Side-chain substitutions in a nanobody against a bacterial nucleotidyltransferase

A tryptophan at the end of a helix marked the site on this bacterial nucleotidyltransferase. A leucine and an arginine preceded it, nonpolar strand residues lay nearby, and a helix near the C-terminus supplied a glutamate. The binder was a nanobody of 119 residues. All structures and effects on binding described here came from computation, and none was measured in an experiment.

Target sequence: MNAFDPLQILQVLDKHKVRFVVIGGIAGRLWGSTTVTNDLDICYARDRQNLEALATALRELKVKLRGADRDLQFIADARTLKMGDCFTFTTIAGNLECLGTPVGSGGYEALARTATRMDVGGVTILVASIEDLIQMKRAAGRPKDLIEVEVLAAVREELEGR

Starting nanobody sequence: QVQLVESGGGVVQPGRSLRLSCAASGFTLINIDLGWYRQAPGKQRELVAYIIPVLNLARYADSVKGRFTISRDNSKNTMYLQMNSLKPEDTAVYYCARFFPVLLGASYWGQGTQVTVSS

The two are predicted to dock like this:
């Protein structure tokens, strides 16, 4: 239960047809960032059909809310997901953060329009653009996020073939 | 400063094996993606194999699938390419490079190591 296997999480999400964009540290690593990361962050679409699919995937992953007092029972259903916007979970395959509207983004539809498709481990995922990742890190604004902005900017410059 | 040094090339007969090494300095392998490339005389450089460590995933060109295996040893800060069942068409200079998974890009090329497969 303690090993981080983001590919397993992605496979369960894909199995249930969840619409999401990979963001955060894993997205940065897939673009070529050198920053260590140990959780998976996604931005999910907020329509009812997708929230029902996401809830089903979260139940298969046996999620629990991180940091909740008394190990509060989290009920993975579309209503609960619609009422919140940021969910930080542990899963059978490691840590997962689900965001409806990540700070510094326009939400799923905006992120998906500029995302790049990537095939990994038998599934196709959407990876947020470097520009959108930078914007989200600037908005988050913690010292580690601002350092990551510089790392991502360097990756972008390298990929542009200067 | 990132620096990559390839070694382990040589002249071998068809059907034999070689193991190439890519030693990294200026960073640790756990934090970057690396790929193996090769360039035969008069040909364009081609991607042979790569690892995406954060997903624990390795991928291979069709021409080497089943014969070549990429791996890494973080304690030695070294990536390897095990090349089995070598064929004359595997003759090339082999390079390791920093790999950018989403766009399959590469930079920070090593100097290369020659592999020659001939009787």
């Amino acid at each position: 239960m303690n090993a981080f296997d983001p590919l397993q999480i992605l496979q369960v999400l894909d199995k249930h047809k969840v619409r999401f964009v990979v963001i955060g540290g894993i997205a940065g690593r897939l673009w070529g960032s050198t920053t260590v990361t140990n959780d998976l962050d996604i931005c999910y679409a907020r329509d009812r059909q997708n929230l029902e699919a996401l809830a089903t995937a979260l139940r298969e992953l046996k999620v629990k809310l991180r940091g909740a007092d008394r190990d509060l029972q989290f009920i993975a259903d579309a209503r609960t997901l619609k009422m919140g916007d940021c969910f930080t979970f542990t899963t059978i395959a490691g840590n997962l953060e689900c965001l409806g509207t990540p700070v510094g983004s326009g939400g799923y539809e905006a992120l998906a329009r500029t995302a790049t498709r990537m095939d990994v481990g038998g599934v196709t995922i959407l990876v947020a653009s470097i520009e959108d990742l930078i914007q989200m890190k600037r908005a988050a604004g913690r010292p580690k996020d601002l350092i990551e902005v510089e790392v991502l900017a360097a990756v972008r410059e390298e990929l542009e073939g200067r | 400063q990132v620096q990559l040094v390839e070694s382990g090339g040589g002249v071998v007969q068809p059907g034999r094996s070689l193991r190439l090494s890519c030693a990294a300095s200026g960073f640790t392998l756990i934090n970057i993606d690396l790929g193996w490339y090769r360039q035969a005389p008069g040909k364009q450089r081609e991607l042979v194999a790569y690892i995406i460590p954060v997903l624990n995933l390795a991928r291979y060109a069709d021409s080497v699938k089943g014969r070549f295996t990429i791996s890494r040893d973080n304690s030695k800060n070294t990536m390897y390419l095990q090349m089995n069942s070598l064929k004359p068409e595997d003759t090339a200079v082999y390079y390791c490079a920093r790999f950018f998974p989403v766009l399959l890009g590469a930079s920070y090329w090593g100097q290369g190591t020659q592999v020659t497969v001939s009787s």

Numbering runs sequentially along each chain and follows no antibody scheme. In the starting model, the nanobody's CDR1 loop met target R29 and T34, while CDR2 lay against P6, R29, L30 and V120. CDR3 covered target L30, W31 and G32 and reached the helix bearing E158. Each trial was compared with the parent sequence, meaning the best design up to that point.

Trial 1. V102A was likely a wash for predicted binding. In CDR3, the valine had rested against target L30, W31, T116 and V127. Alanine kept only the W31 packing but preserved the backbone-to-backbone hydrogen bond with L30, and binder V54 gained a contact with target I26. The position may have depended more on its main chain than on side-chain bulk. The parent sequence was retained.

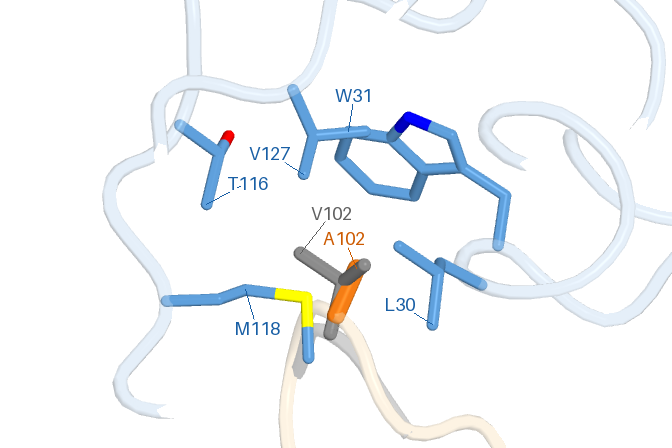
V102A beside target L30, W31, T116, M118 and V127, with the old side chain in gray, the new one in orange and target residues in blue. Only one of the repeated predictions is pictured each time, with dashes for its possible hydrogen bonds; a bond that most other predictions lack is treated as absent in the text.

Trial 2. When F100D/S107Y was put into the binder, predicted affinity fell sharply. In CDR3, F100 had covered target G32, V155, E158 and L159, and S107 had hydrogen-bonded to E158. The variant could not be placed reliably on the target. A carboxylate near E158 may have been repelled, or tyrosine may have been too large for the serine's place, but the two effects were not separated. Neither substitution was kept.

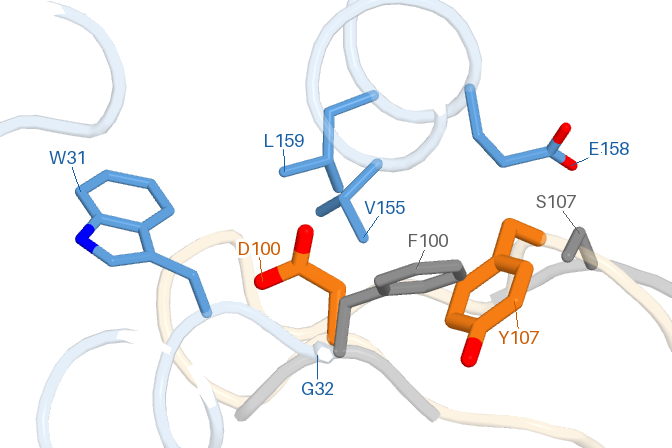
F100D/S107Y laid onto the parent's pose, with target W31, G32, V155, E158 and L159.

Trial 3. Computed affinity following R98N/P101M turned out far lower. In the parent's CDR3, R98 had donated a hydrogen bond to the backbone of target G32, and P101 had lain against target L30. No dependable arrangement emerged for the variant. Asparagine lacks arginine's reach and charge, and methionine lacks proline's restraint on the backbone, so either could have been responsible. The pair was dropped.

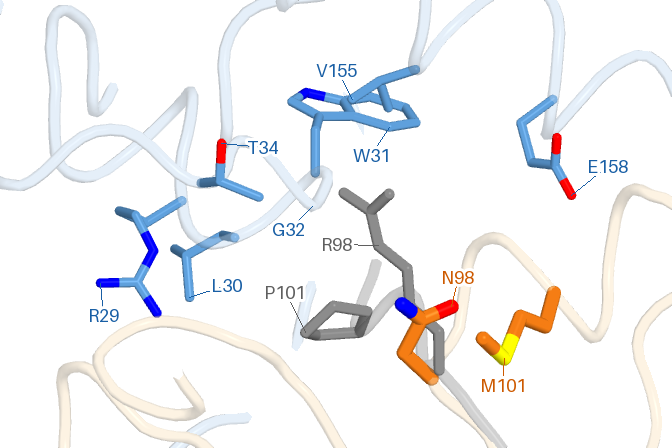
R98N/P101M superimposed on the parent's pose, near target L30, W31, G32, T34 and E158.

Trial 4. The G105V variant was expected to bind more tightly than the parent sequence. Glycine at this CDR3 position had made no lasting contact, whereas valine leaned against target R162, whose side chain offers a nonpolar stretch below its charged tip. Binder L57 also gained contact with target G121, binder L103 reached target L159, and binder R98 formed a salt bridge with target E158. Valine may have both added surface and steadied the loop. This variant became the parent sequence.

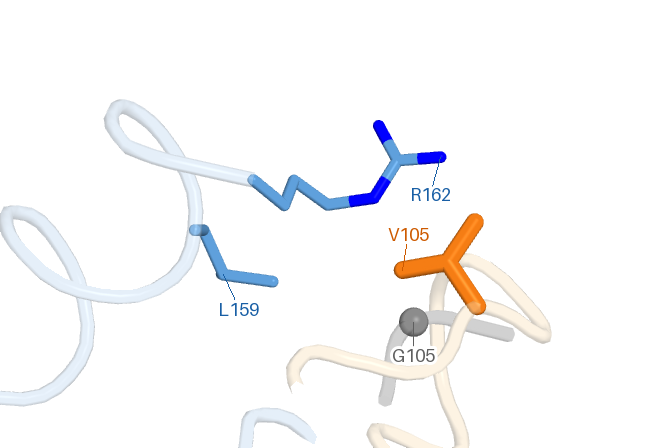
G105V with target L159 and R162.

Trial 5. L29I/L34M improved predicted binding. Neither CDR1 position held a steady contact with the target before or after. Elsewhere, binder N31 gained a backbone hydrogen bond to target R29, and binder V54 and P101 gained packing against target I26 and M118, respectively. Binder R59 lost a hydrogen bond to the target D119 backbone, R98 lost its salt bridge, and F100 lost touch with target V155. An indirect adjustment of the loops was plausible, though neither substitution could be credited alone. Both were carried forward.

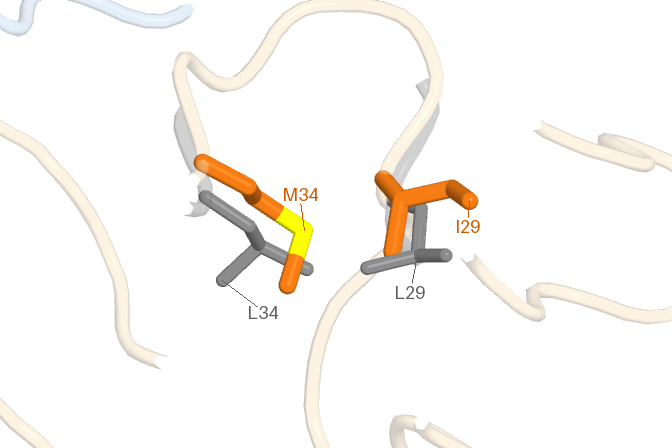
L29I/L34M in the binder, with no target residue close enough to be drawn.

Trial 6. P101Y was likely a major setback for modelled binding. The CDR3 proline had fitted against target L30 and M118, and with tyrosine the complex had no trustworthy geometry. Because this substitution stood alone, it suggested that the position needed proline's compactness, its hold on the loop, or both. Proline stayed.

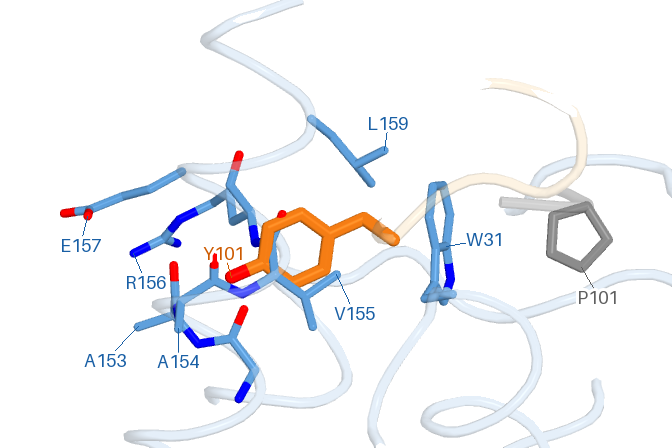
P101Y laid onto the parent's pose, with target W31, L152, V155 and L159 among the residues drawn.

Trial 7. When P53V was put into the binder, predicted affinity rose. Both proline and valine at this CDR2 position only grazed target R29. Binder R59 recovered its hydrogen bond to the target D119 backbone, while binder N31 lost one to R29. The local contacts did not explain the gain, although removing the proline ring may have let CDR2 settle differently. P53V joined the parent sequence.

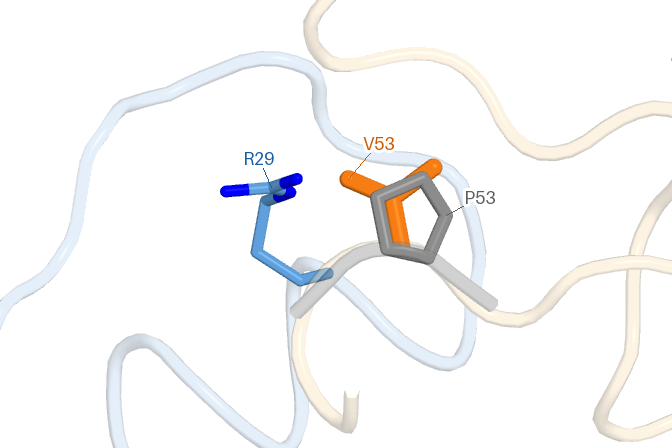
P53V beside target R29.

Trial 8. Computed affinity following N31Q turned out essentially unchanged. The CDR1 asparagine had simply rested on target R29. The longer glutamine made both backbone and side-chain hydrogen bonds to R29 and also touched target T34 and V36. The cost of dehydrating and ordering a flexible amide may have offset these additions. The parent sequence kept N31.

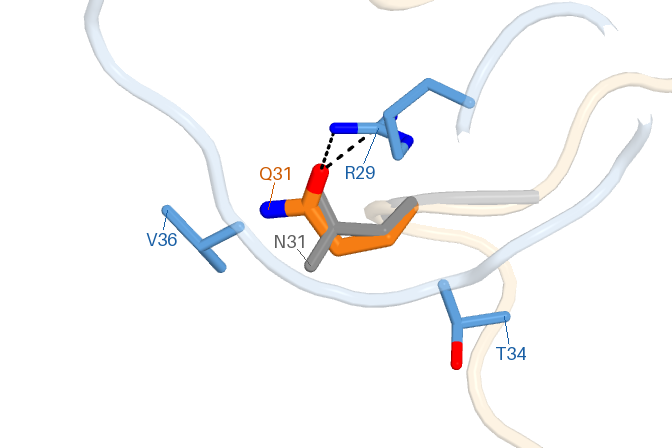
N31Q with target R29, T34 and V36.

Trial 9. The R98L/Y108A variant was expected to bind less tightly than the parent sequence. In CDR3, R98 had hydrogen-bonded to the target G32 backbone, and Y108 had brushed target E158. Neither replacement held a steady contact. Leucine's side chain cannot donate a hydrogen bond, which offered one explanation, but losing the tyrosine ring may also have mattered. Both substitutions were set aside.

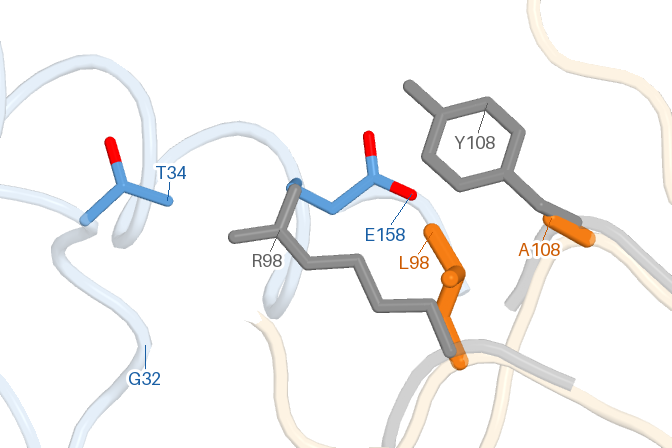
R98L/Y108A with target G32, T34 and E158.

Trial 10. V54W greatly weakened predicted binding. The CDR2 valine had sat against target I26 and R29, and tryptophan extended this to P6 and L30. However, binder N31 lost contact with target R29, binder L55 with target L30, and binder R59 with the target D119 backbone. The large indole appeared to gain its contacts by displacing other parts of the interface. Valine was retained.

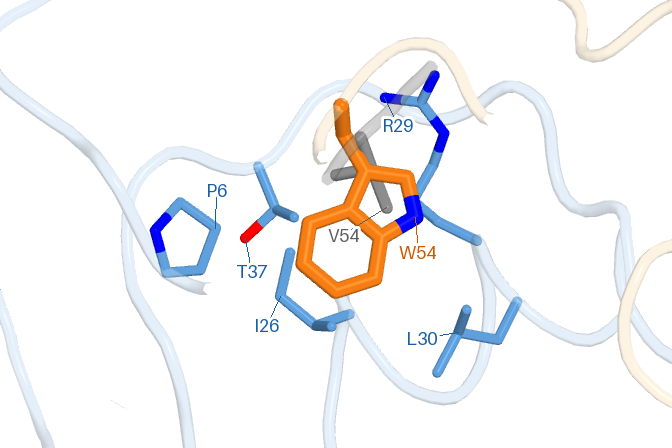
V54W among target P6, I26, R29, L30 and T37.

Trial 11. P101Y/V105I was likely a severe setback for computed affinity. In the parent's CDR3, P101 had met target L30 and M118, and V105 had met target R162. The variant's placement was too uncertain for contacts to be assigned. P101Y alone had behaved similarly in trial 6 and probably sufficed to cause the loss, leaving the effect of isoleucine unknown. Neither was adopted.

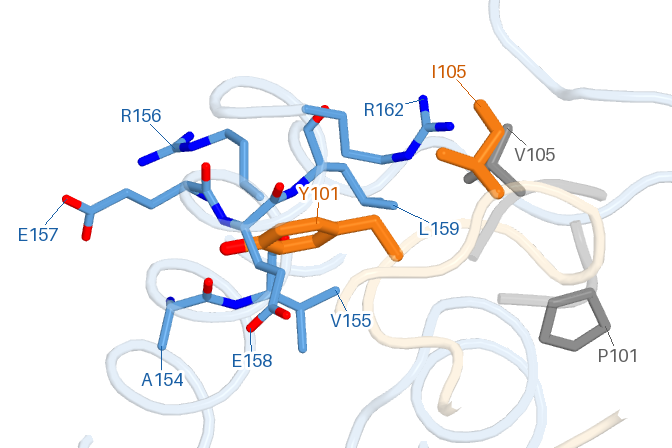
P101Y/V105I superimposed on the parent's pose, near target V155, E158, L159 and R162.

Trial 12. When Y108W was put into the binder, predicted affinity held about level. Tryptophan turned a marginal CDR3 contact with target E158 into a hydrogen bond, and binder N31 gained one to target R29. Meanwhile, binder A106 lost its backbone hydrogen bond to target R162. These changes may have roughly cancelled, and the parent sequence stood.

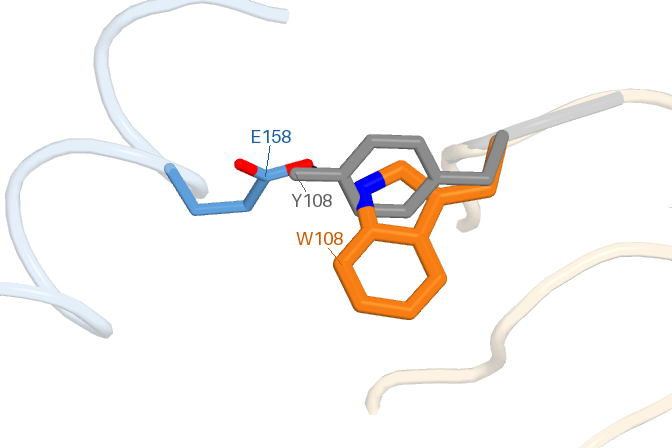
Y108W beside target E158.

Trial 13. Modelled affinity following V54I turned out much the same. Isoleucine preserved the CDR2 contacts with target I26 and R29 and added T37, while binder N31 gained a hydrogen bond to R29. Taken with trial 10, this suggested room for one more carbon, without clear benefit, but not for an indole. The substitution was not kept.

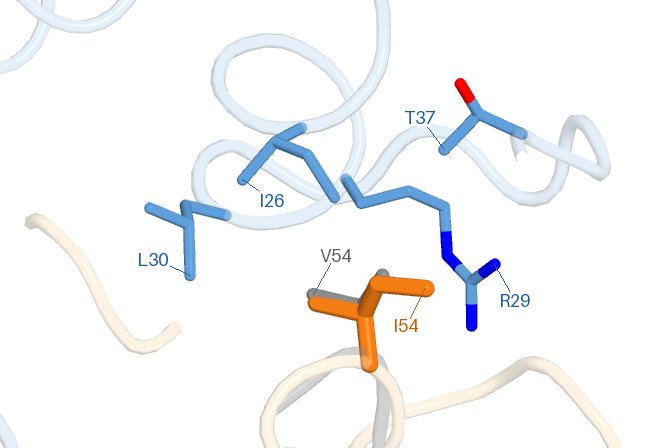
V54I with target I26, R29, L30 and T37.

Trial 14. The I52L variant was expected to bind less tightly than the parent sequence. The CDR2 isoleucine had lightly touched target L30, M118 and V120. Leucine settled against M118, but binder P101 lost its own contact with that residue. Moving the side-chain branch may have made CDR2 compete with CDR3 for the same methionine. Isoleucine remained.

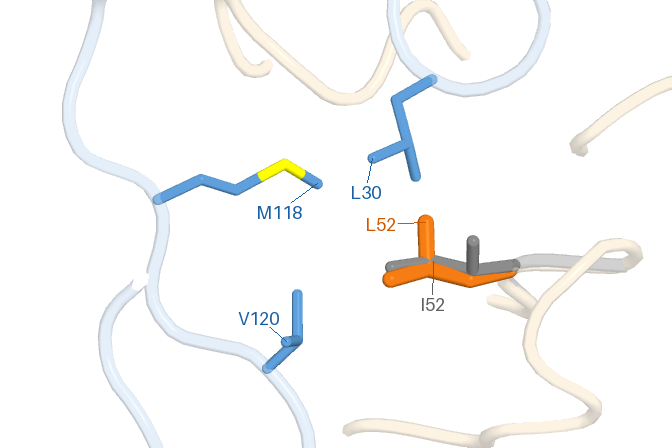
I52L with target L30, M118 and V120.

Trial 15. R98Y severely weakened predicted binding. Tyrosine at this CDR3 position still hydrogen-bonded to the target G32 backbone, but binder N31 and P101 lost their packing against target R29 and M118, respectively. The hydrogen bond alone was evidently insufficient. Arginine's flexible shape, or its positive charge near target E158, may have mattered too, a reading consistent with trials 3 and 9. R98 was kept.

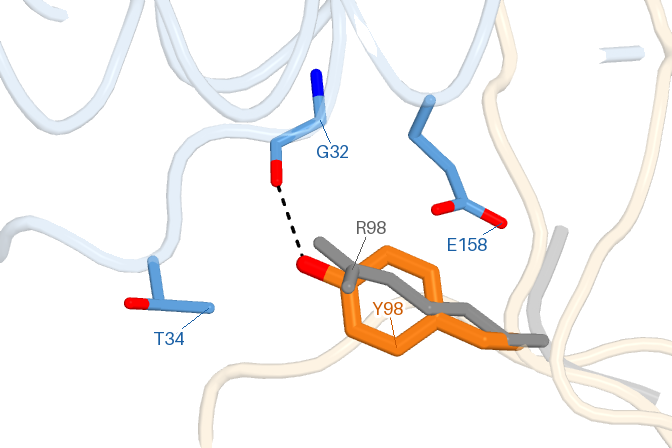
R98Y with target G32, T34 and E158.

Trial 16. D33Y/R59K was likely a large setback for predicted binding. D33 in CDR1, salt-bridged to target R29 at the start, only skirted it in this parent. Tyrosine lay against R29 and hydrogen-bonded to its backbone, while K59 in CDR2 preserved the bond to the target D119 backbone. Binder N31, I32 and R98 lost their respective contacts with target R29, T34 and G32. A bulky neutral ring replacing a small acid seemed the likelier cause, though it was not tested alone. The pair was discarded.

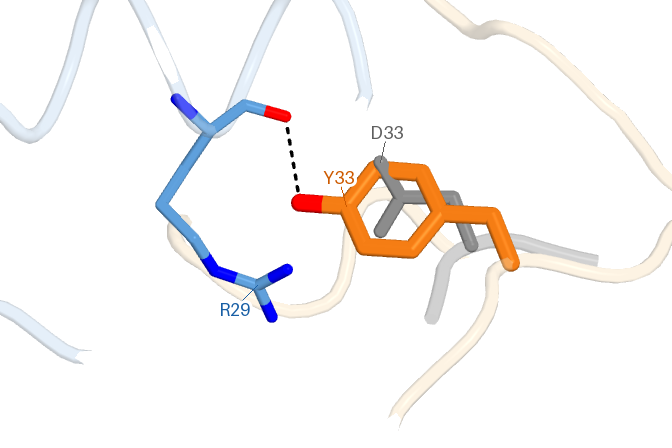
D33Y beside target R29.

The best design was the variant from trial 7, carrying L29I/L34M/P53V/G105V. Its predicted binding was far better than that of the starting nanobody, and its interface was modelled with confidence.

Final nanobody sequence: QVQLVESGGGVVQPGRSLRLSCAASGFTIINIDMGWYRQAPGKQRELVAYIIVVLNLARYADSVKGRFTISRDNSKNTMYLQMNSLKPEDTAVYYCARFFPVLLVASYWGQGTQVTVSS

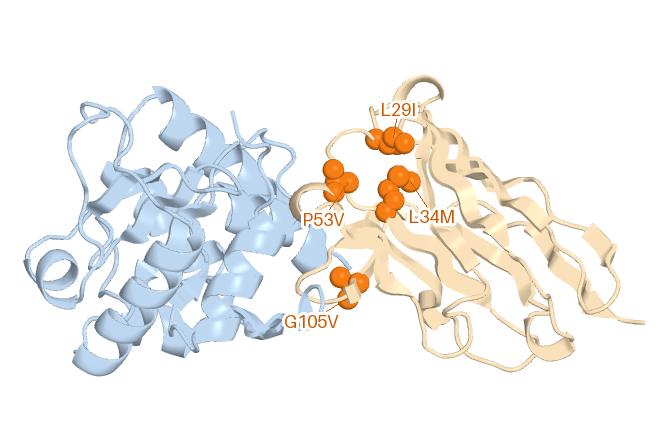
The whole final complex, with the target in pale blue, the binder in pale orange and the side chains that differ from the start as orange spheres.

The predictions favored a closely fitted nonpolar cover over target L30, W31 and their surroundings. In CDR3, this came from aromatic F100, compact P101, and V102 and L103, with alanine tolerated at 102. Valine was preferred to glycine at binder position 105, beside target R162. In CDR2, L55 and L57 covered target V120, and the preferred residues were isoleucine at 52, valine at 53 and valine or isoleucine at 54. Binder I29 and M34 were favored as a pair despite making no steady target contact.

Around this cover, the predictions favored arginine at binder position 98, bonded to the target G32 backbone. The best model also kept binder S107 bonded to target E158, binder R59 bonded to the target D119 backbone, and the small acidic D33 near target R29, although none of these three was varied alone. The substitutions to avoid were large aromatics at binder positions 54, 98 and 101, leucine at 52 and, less certainly, an acid at 100 or tyrosine at 33 or 107. Extra hydrogen bonds from binder positions 31 and 108 brought no clear predicted gain, so added contacts alone were a poor guide to a better design.